# Changes to an antibody Fv against the toxin HicA

The target was the toxin HicA from Coriobacteriia.

Target sequence: MPDIYELIQRMRRQPNHVRFKDADRVARFFFGPPRIHGSHHVFRTPWPGDPRVNIQDRSGFVAPYQIKQLLAAVERRTSDGS

Starting Fv, with each chain numbered sequentially: VH: QVQLQESGPGLVKPSETLSLTCTVSGFSVTDSHLHWVRQAPGKGLEWLGVIKKNGSKYYNTPFTSRLTISVDTSKNQFSLKLSSVTAADTAVYYCARQGRYLEAHWGQGTLVTVSS VL: EIVLTQSPDFQSVTPKEKVTITCRASQSVENFIHWYQQKPDQSPKLLIKHAKFLDSGIPSRFSGSGSGTDFTLTINSLEAEDAATYYCQQTRPRPRTFGQGTKLEIK

The two are predicted to dock like this:
Amino acid sequence: MPDIYELIQRMRRQPNHVRFKDADRVARFFFGPPRIHGSHHVFRTPWPGDPRVNIQDRSGFVAPYQIKQLLAAVERRTSDGS
Amino acid sequence: QVQLQESGPGLVKPSETLSLTCTVSGFSVTDSHLHWVRQAPGKGLEWLGVIKKNGSKYYNTPFTSRLTISVDTSKNQFSLKLSSVTAADTAVYYCARQGRYLEAHWGQGTLVTVSS
Amino acid sequence: EIVLTQSPDFQSVTPKEKVTITCRASQSVENFIHWYQQKPDQSPKLLIKHAKFLDSGIPSRFSGSGSGTDFTLTINSLEAEDAATYYCQQTRPRPRTFGQGTKLEIK
């Protein structure tokens, strides 16, 4: 089972091949449980506005633009506490 | 292979400026947050400050008036200047890298002694 | 600023025993706690990041747990090379702070 940091590296290399379950694990780790609406998981961030963290399950995968937003949010989350 | 190496004078006179350079390899200074940490002999670790990859700087409260951290992107280096030093500033100084997702790498450290 | 208090300050241990070191934060740091090992005359070496994830190349006898204010570093079967000082560090708010350290020695 890959850990969170291995998943992040995979997502950076291939943002167009990310499974929803893997994106969801990463998002939950950094932002807590989402609000779930249909195929969308919407995560609260500690800042207003962008980047937002919203992922949609599209036949088991997440669109690349949502992965890029997620990665930007993770980067900000880990920087803001330093 | 990531490496960081501190360099600078090992002896600094009181009231003068302590100046150190961290030379890095295996990553770009523009792709990381860059920290300075120190450790007085026999004591614990003290975080001094960070220059973030976007250029923002944050210094620990006791050092806000004396500390400057800067980056030289052309040389792939970053530096520390601590003005008006006293014997209390005698310590091993470490530079450290924080990557995008908490990659953490430390230099070997360099001892700086503040003495007449 | 967040104060991290480690326990114990010092422990003399026998090889192959289980060792537990605790770190308590004065306020919640969520999962933004990290553990470092420092041997004499060496720089700190990252062991555990975000409370529980081993850094690359760290032996599996090391593990971490906890969230919020209470954290634990465990060495499941101590080896002689594990004699060192161990520090927890928080990175939730600035300034980053370290615990006072726990020194482990071999009996």

All structures and binding outcomes described here were predicted by a computational model, not measured.

## Round 1

The light-chain change E30I replaced a CDR-L1 glutamate that formed a salt bridge with target R77. Its predicted effect was to weaken binding. Isoleucine only grazed R77, and the loss of the charge pair probably explained the decline. The starting design remained the running best.

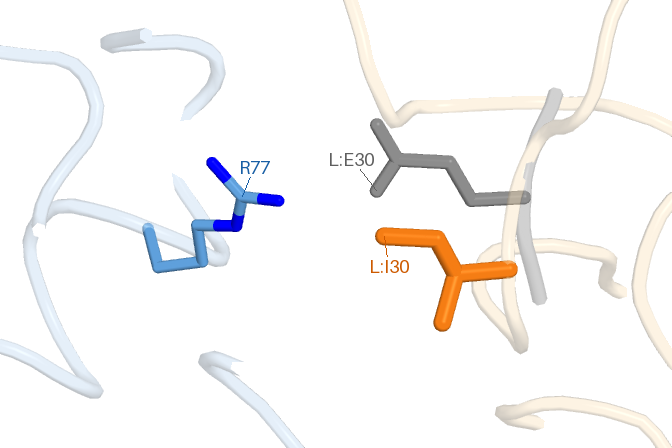
Light-chain E30I is shown with target R77, with the old side chain in gray, the new one in orange and the target residue in blue. These views use one predicted model apiece and draw its polar contacts as dashes; a bond that most other predictions lack is treated as absent in the text.

## Round 2

Light-chain R94G altered a CDR-L3 arginine that lay against target S82 and hydrogen-bonded to its backbone. The sequence containing it was predicted to bind more loosely. Glycine, which has no side chain, scarcely reached target G81 and S82. New packing by heavy-chain Y58 and light-chain F32 apparently did not replace the arginine's hold on the target's tail, and R94 was kept.

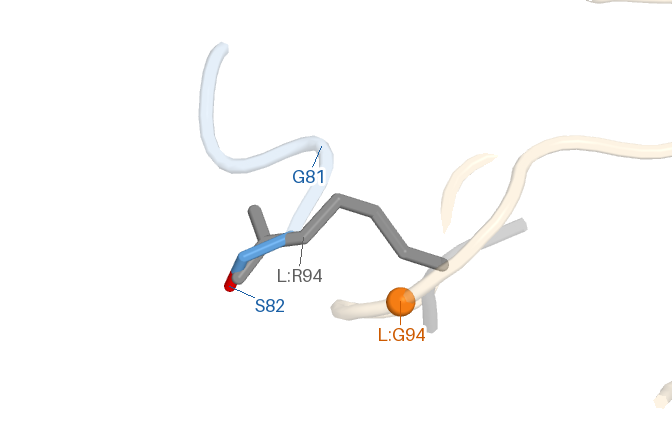
Light-chain R94G is shown with target G81 and S82, with the old binder overlaid on the new pose.

## Round 3

Light-chain H50N changed a CDR-L2 histidine that hydrogen-bonded to target Y5 and rested against both Y5 and F29. The variant was computed to enhance affinity and became the running best. Asparagine kept the same contacts, while heavy-chain H33 lost a hydrogen bond to target S79. The contacts did not explain the gain, although a smaller polar group may have fitted more easily beside the two aromatic rings.

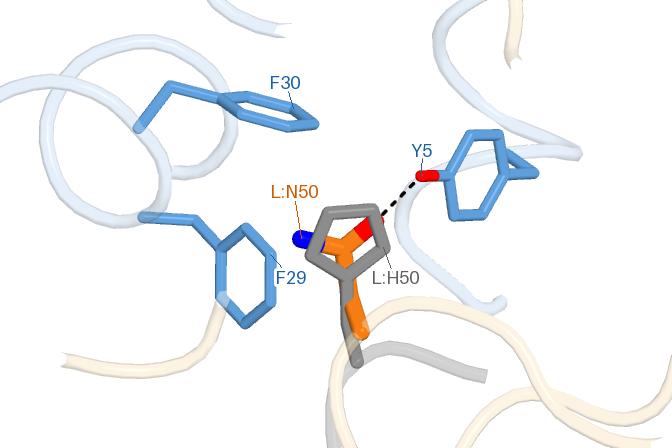
Light-chain H50N is shown with target Y5, F29 and F30.

## Round 4

Heavy-chain Q98E replaced a CDR-H3 glutamine that hydrogen-bonded to the backbone of target T78. The prediction classed it as affinity-enhancing, and it was carried forward. Glutamate bonded to target S82 instead. Nearby, heavy-chain Y101 gained a hydrogen bond to the backbone of target L71, and heavy-chain R100 stopped pressing against target R12. The benefit may have come from a resettled loop that eased contact between these two positive side chains.

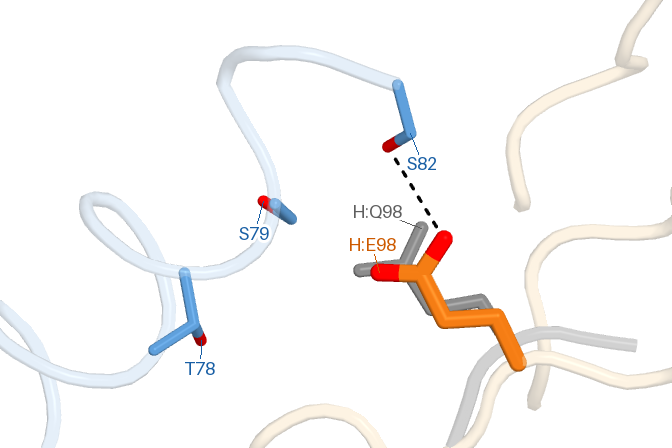
Heavy-chain Q98E is shown with target T78, S79 and S82.

## Round 5

Heavy-chain E98Y+R100N changed two CDR-H3 residues. E98 had hydrogen-bonded to target S82, while R100 lay against target E75, near target R12. In the modelled complex, the pair greatly reduced affinity and was discarded. Y98 only brushed target S79, and N100 still met E75 but offered it no opposite charge. Heavy-chain K52 also came near the like-charged target R76. Poorer charge matching and the bulk of tyrosine were both plausible causes, but the two changes could not be separated.

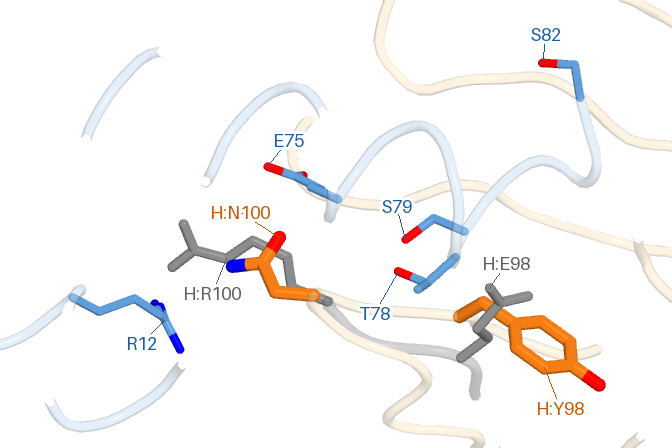
Heavy-chain E98Y+R100N is shown with target R12, E75, T78, S79 and S82.

## Round 6

Heavy-chain K52Y+Y101F involved two loops. In CDR-H2, K52 had hydrogen-bonded to the backbone of target S79. In CDR-H3, Y101 sat among target Y5, I8, R12, V74 and E75 and bonded to the backbone of L71. Together the changes made the Fv stickier toward the target in the prediction, and both entered the running best.

F101 kept the tyrosine's neighbours and packed against L71, whereas Y52 made no lasting contact. Light-chain R94 traded a backbone hydrogen bond for a salt bridge with target D80, light-chain F32 reached target F30, and heavy-chain E98 settled against target S79. Phenylalanine plausibly suited the largely nonpolar patch between the target's helices, but neither change could be credited alone.

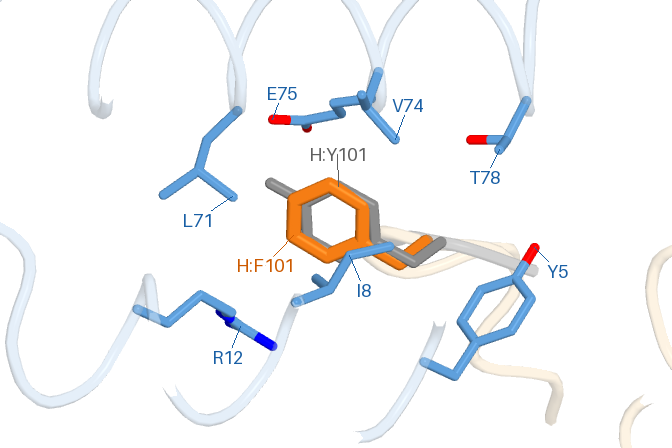
Heavy-chain Y101F is shown with target Y5, I8, R12, L71, V74, E75 and T78.

## Round 7

Light-chain F53M replaced a CDR-L2 ring that covered target D3, I4, Y5 and F29. Its computed effect was to weaken binding, so F53 stayed. Methionine touched the same residues, but the salt bridge from light-chain R94 to target D80 disappeared, as did the packing of heavy-chain E98 against target S79. A flexible chain probably matched this partly aromatic surface less well than a flat, rigid ring.

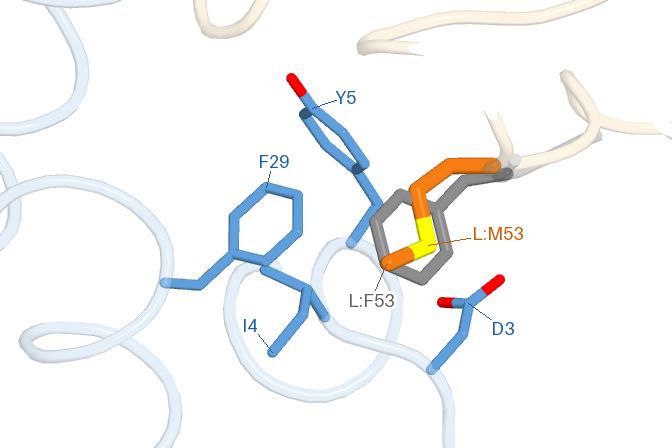
Light-chain F53M is shown with target D3, I4, Y5 and F29.

## Round 8

Light-chain F32Q+N50H removed a CDR-L1 ring lying against target F30 and R77, and restored histidine where asparagine had contacted target Y5 and F29. This sequence was predicted to bind far more loosely and was set aside. Q32 made only glancing contact with R77. H50 kept the hydrogen bond to Y5 and extended to target F30 and T78, while heavy-chain L102 lost contact with T78 and light-chain R94 lost its salt bridge. Round 3 had already favored asparagine over histidine, and removing the ring probably added to the cost.

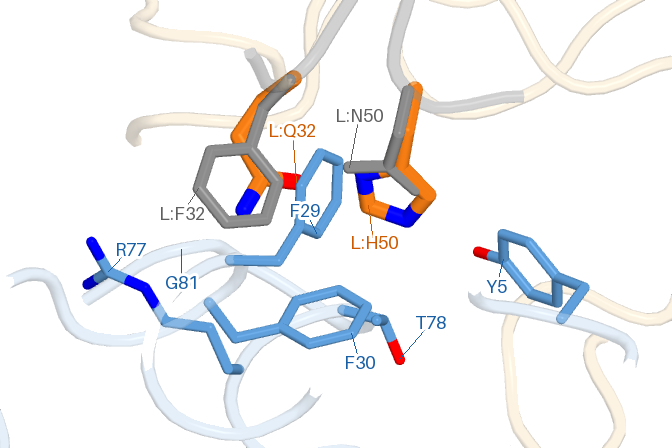
Light-chain F32Q+N50H is shown with target Y5, F29, F30, R77, T78 and G81.

## Round 9

Light-chain R96L replaced a CDR-L3 arginine that hydrogen-bonded to the backbone of target S79. The computed verdict was a severely impaired binder, and R96 was retained. Leucine found no stable partner on the target. Light-chain N31, F32 and R94 also lost interactions with target F29, F30 and D80, respectively. These wider losses suggested that the long hydrogen-bond donor helped to position the light chain.

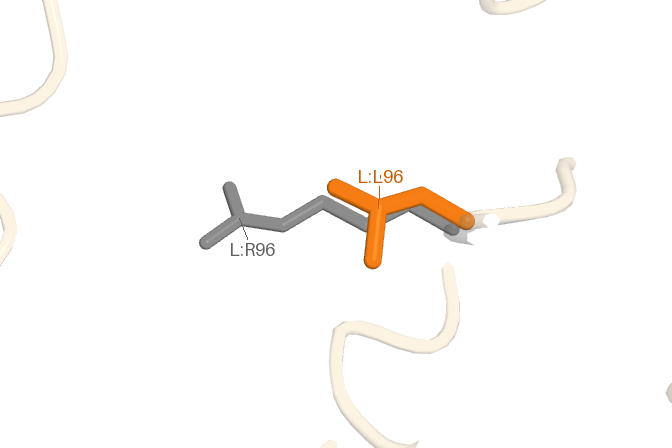
Light-chain R96L is shown with the old binder overlaid on the new pose and no target residue drawn.

## Round 10

Heavy-chain R100F changed the CDR-H3 arginine that, in the running best, packed against target E75 and formed a salt bridge with it, close to target R12. The variant was predicted to lower affinity sharply and was not kept. Phenylalanine lay against both residues but could not pair with the glutamate's charge. Attraction to E75 therefore seemed to matter more than relief from repulsion by R12.

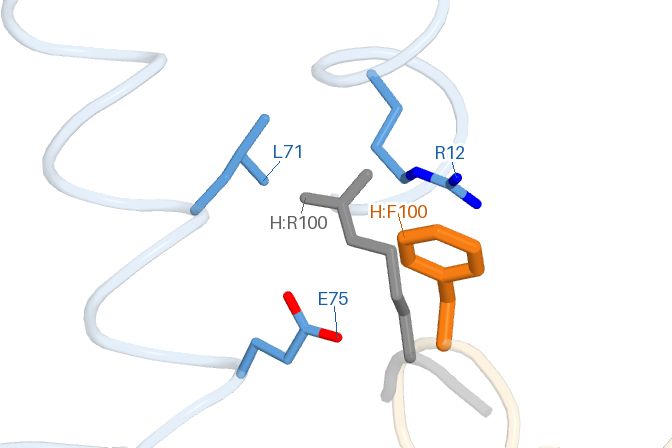
Heavy-chain R100F is shown with target R12, L71 and E75.

## Round 11

Light-chain F53V returned to the ring that spanned target D3, I4, Y5 and F29. In the modelled complex, this was a strongly affinity-reducing change, and F53 again stayed. Valine reached only D3 and Y5, and the salt bridge from light-chain R94 to target D80 was lost. The short, branched side chain gave up the nonpolar I4 and F29, which likely explained why it fared worse than methionine.

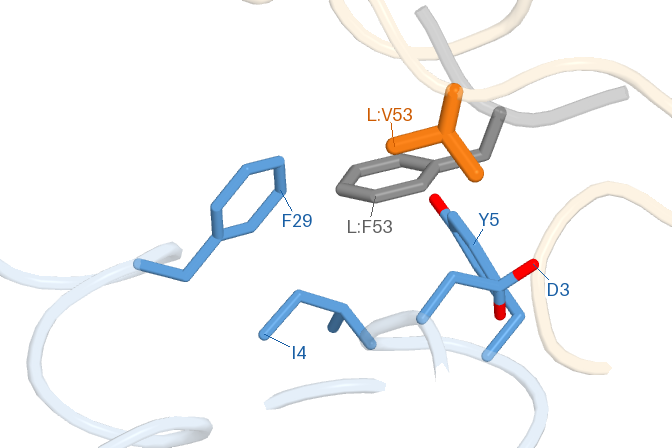
Light-chain F53V is shown with target D3, I4, Y5 and F29.

## Round 12

Light-chain F32L replaced the CDR-L1 phenylalanine that contacted target F30 and R77. The change weakened predicted binding and was dropped. Leucine held on to R77 but no longer reached F30. Light-chain R92 left the like-charged R77 and gained a backbone hydrogen bond with target S82, yet this did not compensate. As round 8 had suggested, the site seemed to need the reach of an aromatic ring, since nonpolar character alone fell short.

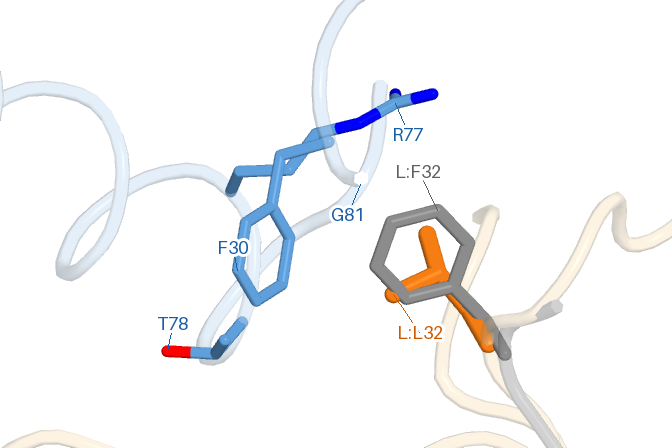
Light-chain F32L is shown with target F30, R77, T78 and G81.

## Round 13

Light-chain N50V+R96Y altered two hydrogen-bonding residues. N50 had bonded to target Y5 and packed against Y5 and F29, while R96 bonded to the backbone of target S79. The sequence containing both was computed to bind much more loosely, leaving the running best unchanged. Valine kept F29 but lost Y5 entirely, whereas tyrosine preserved the bond to S79. This pointed toward the loss at position 50, although removing the charge at position 96 could also have contributed.

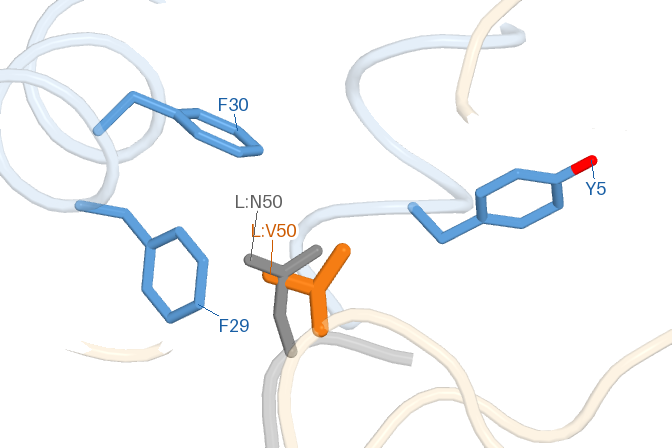
Light-chain N50V is shown with target Y5, F29 and F30.

## Round 14

Heavy-chain R100K put lysine in place of the arginine that paired with target E75 near target R12. The predicted verdict was a roughly equivalent binder, and the running best kept arginine. Lysine still lay against E75 and near R12, though without a distinct salt bridge. Taken with rounds 5 and 10, this suggested that a long, positive side chain near E75 mattered more than the exact geometry of the pair.

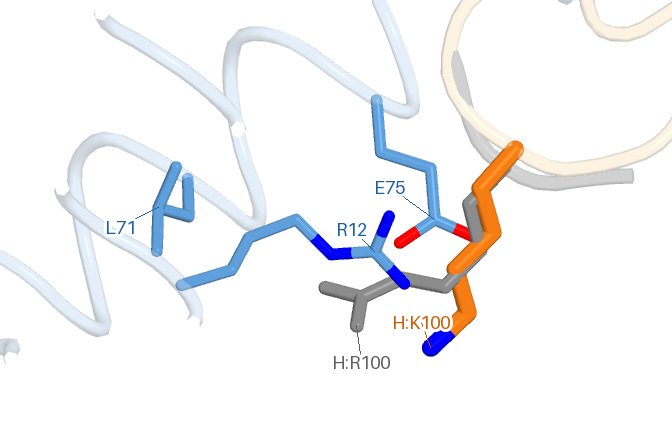
Heavy-chain R100K is shown with target R12, L71 and E75.

## Round 15

Heavy-chain H33Q changed a CDR-H1 histidine that only skimmed target S79. The prediction classed the variant as affinity-lowering, so H33 remained. Glutamine packed against S79 and hydrogen-bonded to it, but heavy-chain E98 lost its own packing there and light-chain F32 lost target F30. The added hydrogen bond apparently came at the expense of more useful contacts elsewhere.

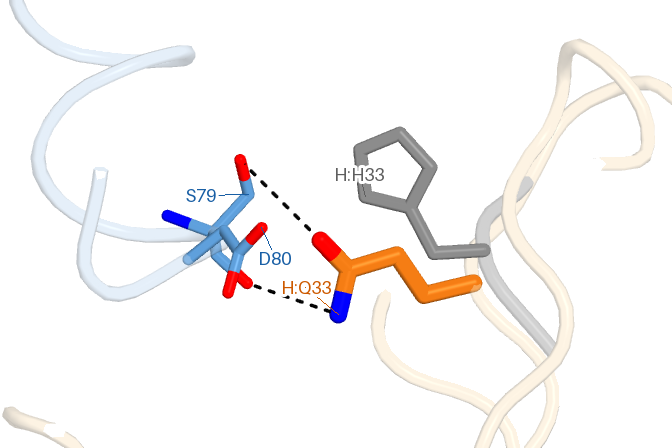
Heavy-chain H33Q is shown with target S79 and D80.

## Round 16

Light-chain N31P+F53I changed two neighbours of target F29. In CDR-L1, N31 lay against F29 and hydrogen-bonded to its backbone, while F53 covered target D3, I4, Y5 and F29. The pair left the Fv far less sticky in the prediction and was rejected. The binder could not be placed reliably, so no new contacts could be assigned. Proline cannot donate a hydrogen bond and isoleucine lacks a broad ring, but either explanation remained conjecture.

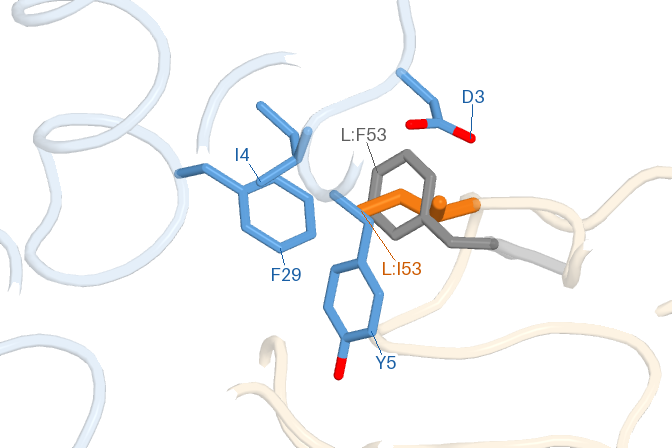
Light-chain F53I is shown with target D3, I4, Y5 and F29.

## The final design and the target's preferences

The overall best was the design from round 6, carrying light-chain H50N and heavy-chain K52Y+Q98E+Y101F. It was predicted to bind far better than the starting Fv, and its interface was modelled with confidence.

Final sequence: VH: QVQLQESGPGLVKPSETLSLTCTVSGFSVTDSHLHWVRQAPGKGLEWLGVIYKNGSKYYNTPFTSRLTISVDTSKNQFSLKLSSVTAADTAVYYCAREGRFLEAHWGQGTLVTVSS VL: EIVLTQSPDFQSVTPKEKVTITCRASQSVENFIHWYQQKPDQSPKLLIKNAKFLDSGIPSRFSGSGSGTDFTLTINSLEAEDAATYYCQQTRPRPRTFGQGTKLEIK

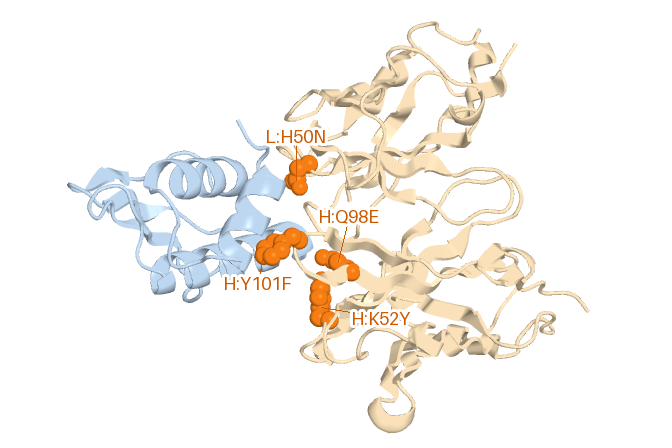
The whole final complex is shown with the target in pale blue, the binder in pale orange and the side chains that differ from the start as orange spheres.

On the target's helices, the predictions favored aromatic rings: light-chain F53 over target I4, Y5 and F29, and light-chain F32 against target F30 and R77. Heavy-chain F101 filled the patch around target I8, L71 and V74, although it was tested only together with heavy-chain Y52. Beside target Y5, light-chain position 50 did best with a small hydrogen-bonding asparagine.

Around these rings, the predictions favored complementary charges, with light-chain E30 facing target R77 and arginine or lysine at heavy-chain position 100 facing target E75. The target's C-terminal stretch, from S79 to S82, was best held by heavy-chain E98 and light-chain R94 and R96.

The predictions argued against exchanging the light-chain rings for smaller or more flexible side chains, and against replacing the charged contacts with nonpolar ones. They also disfavored glutamine at heavy-chain position 33, where a new hydrogen bond came with lost packing elsewhere.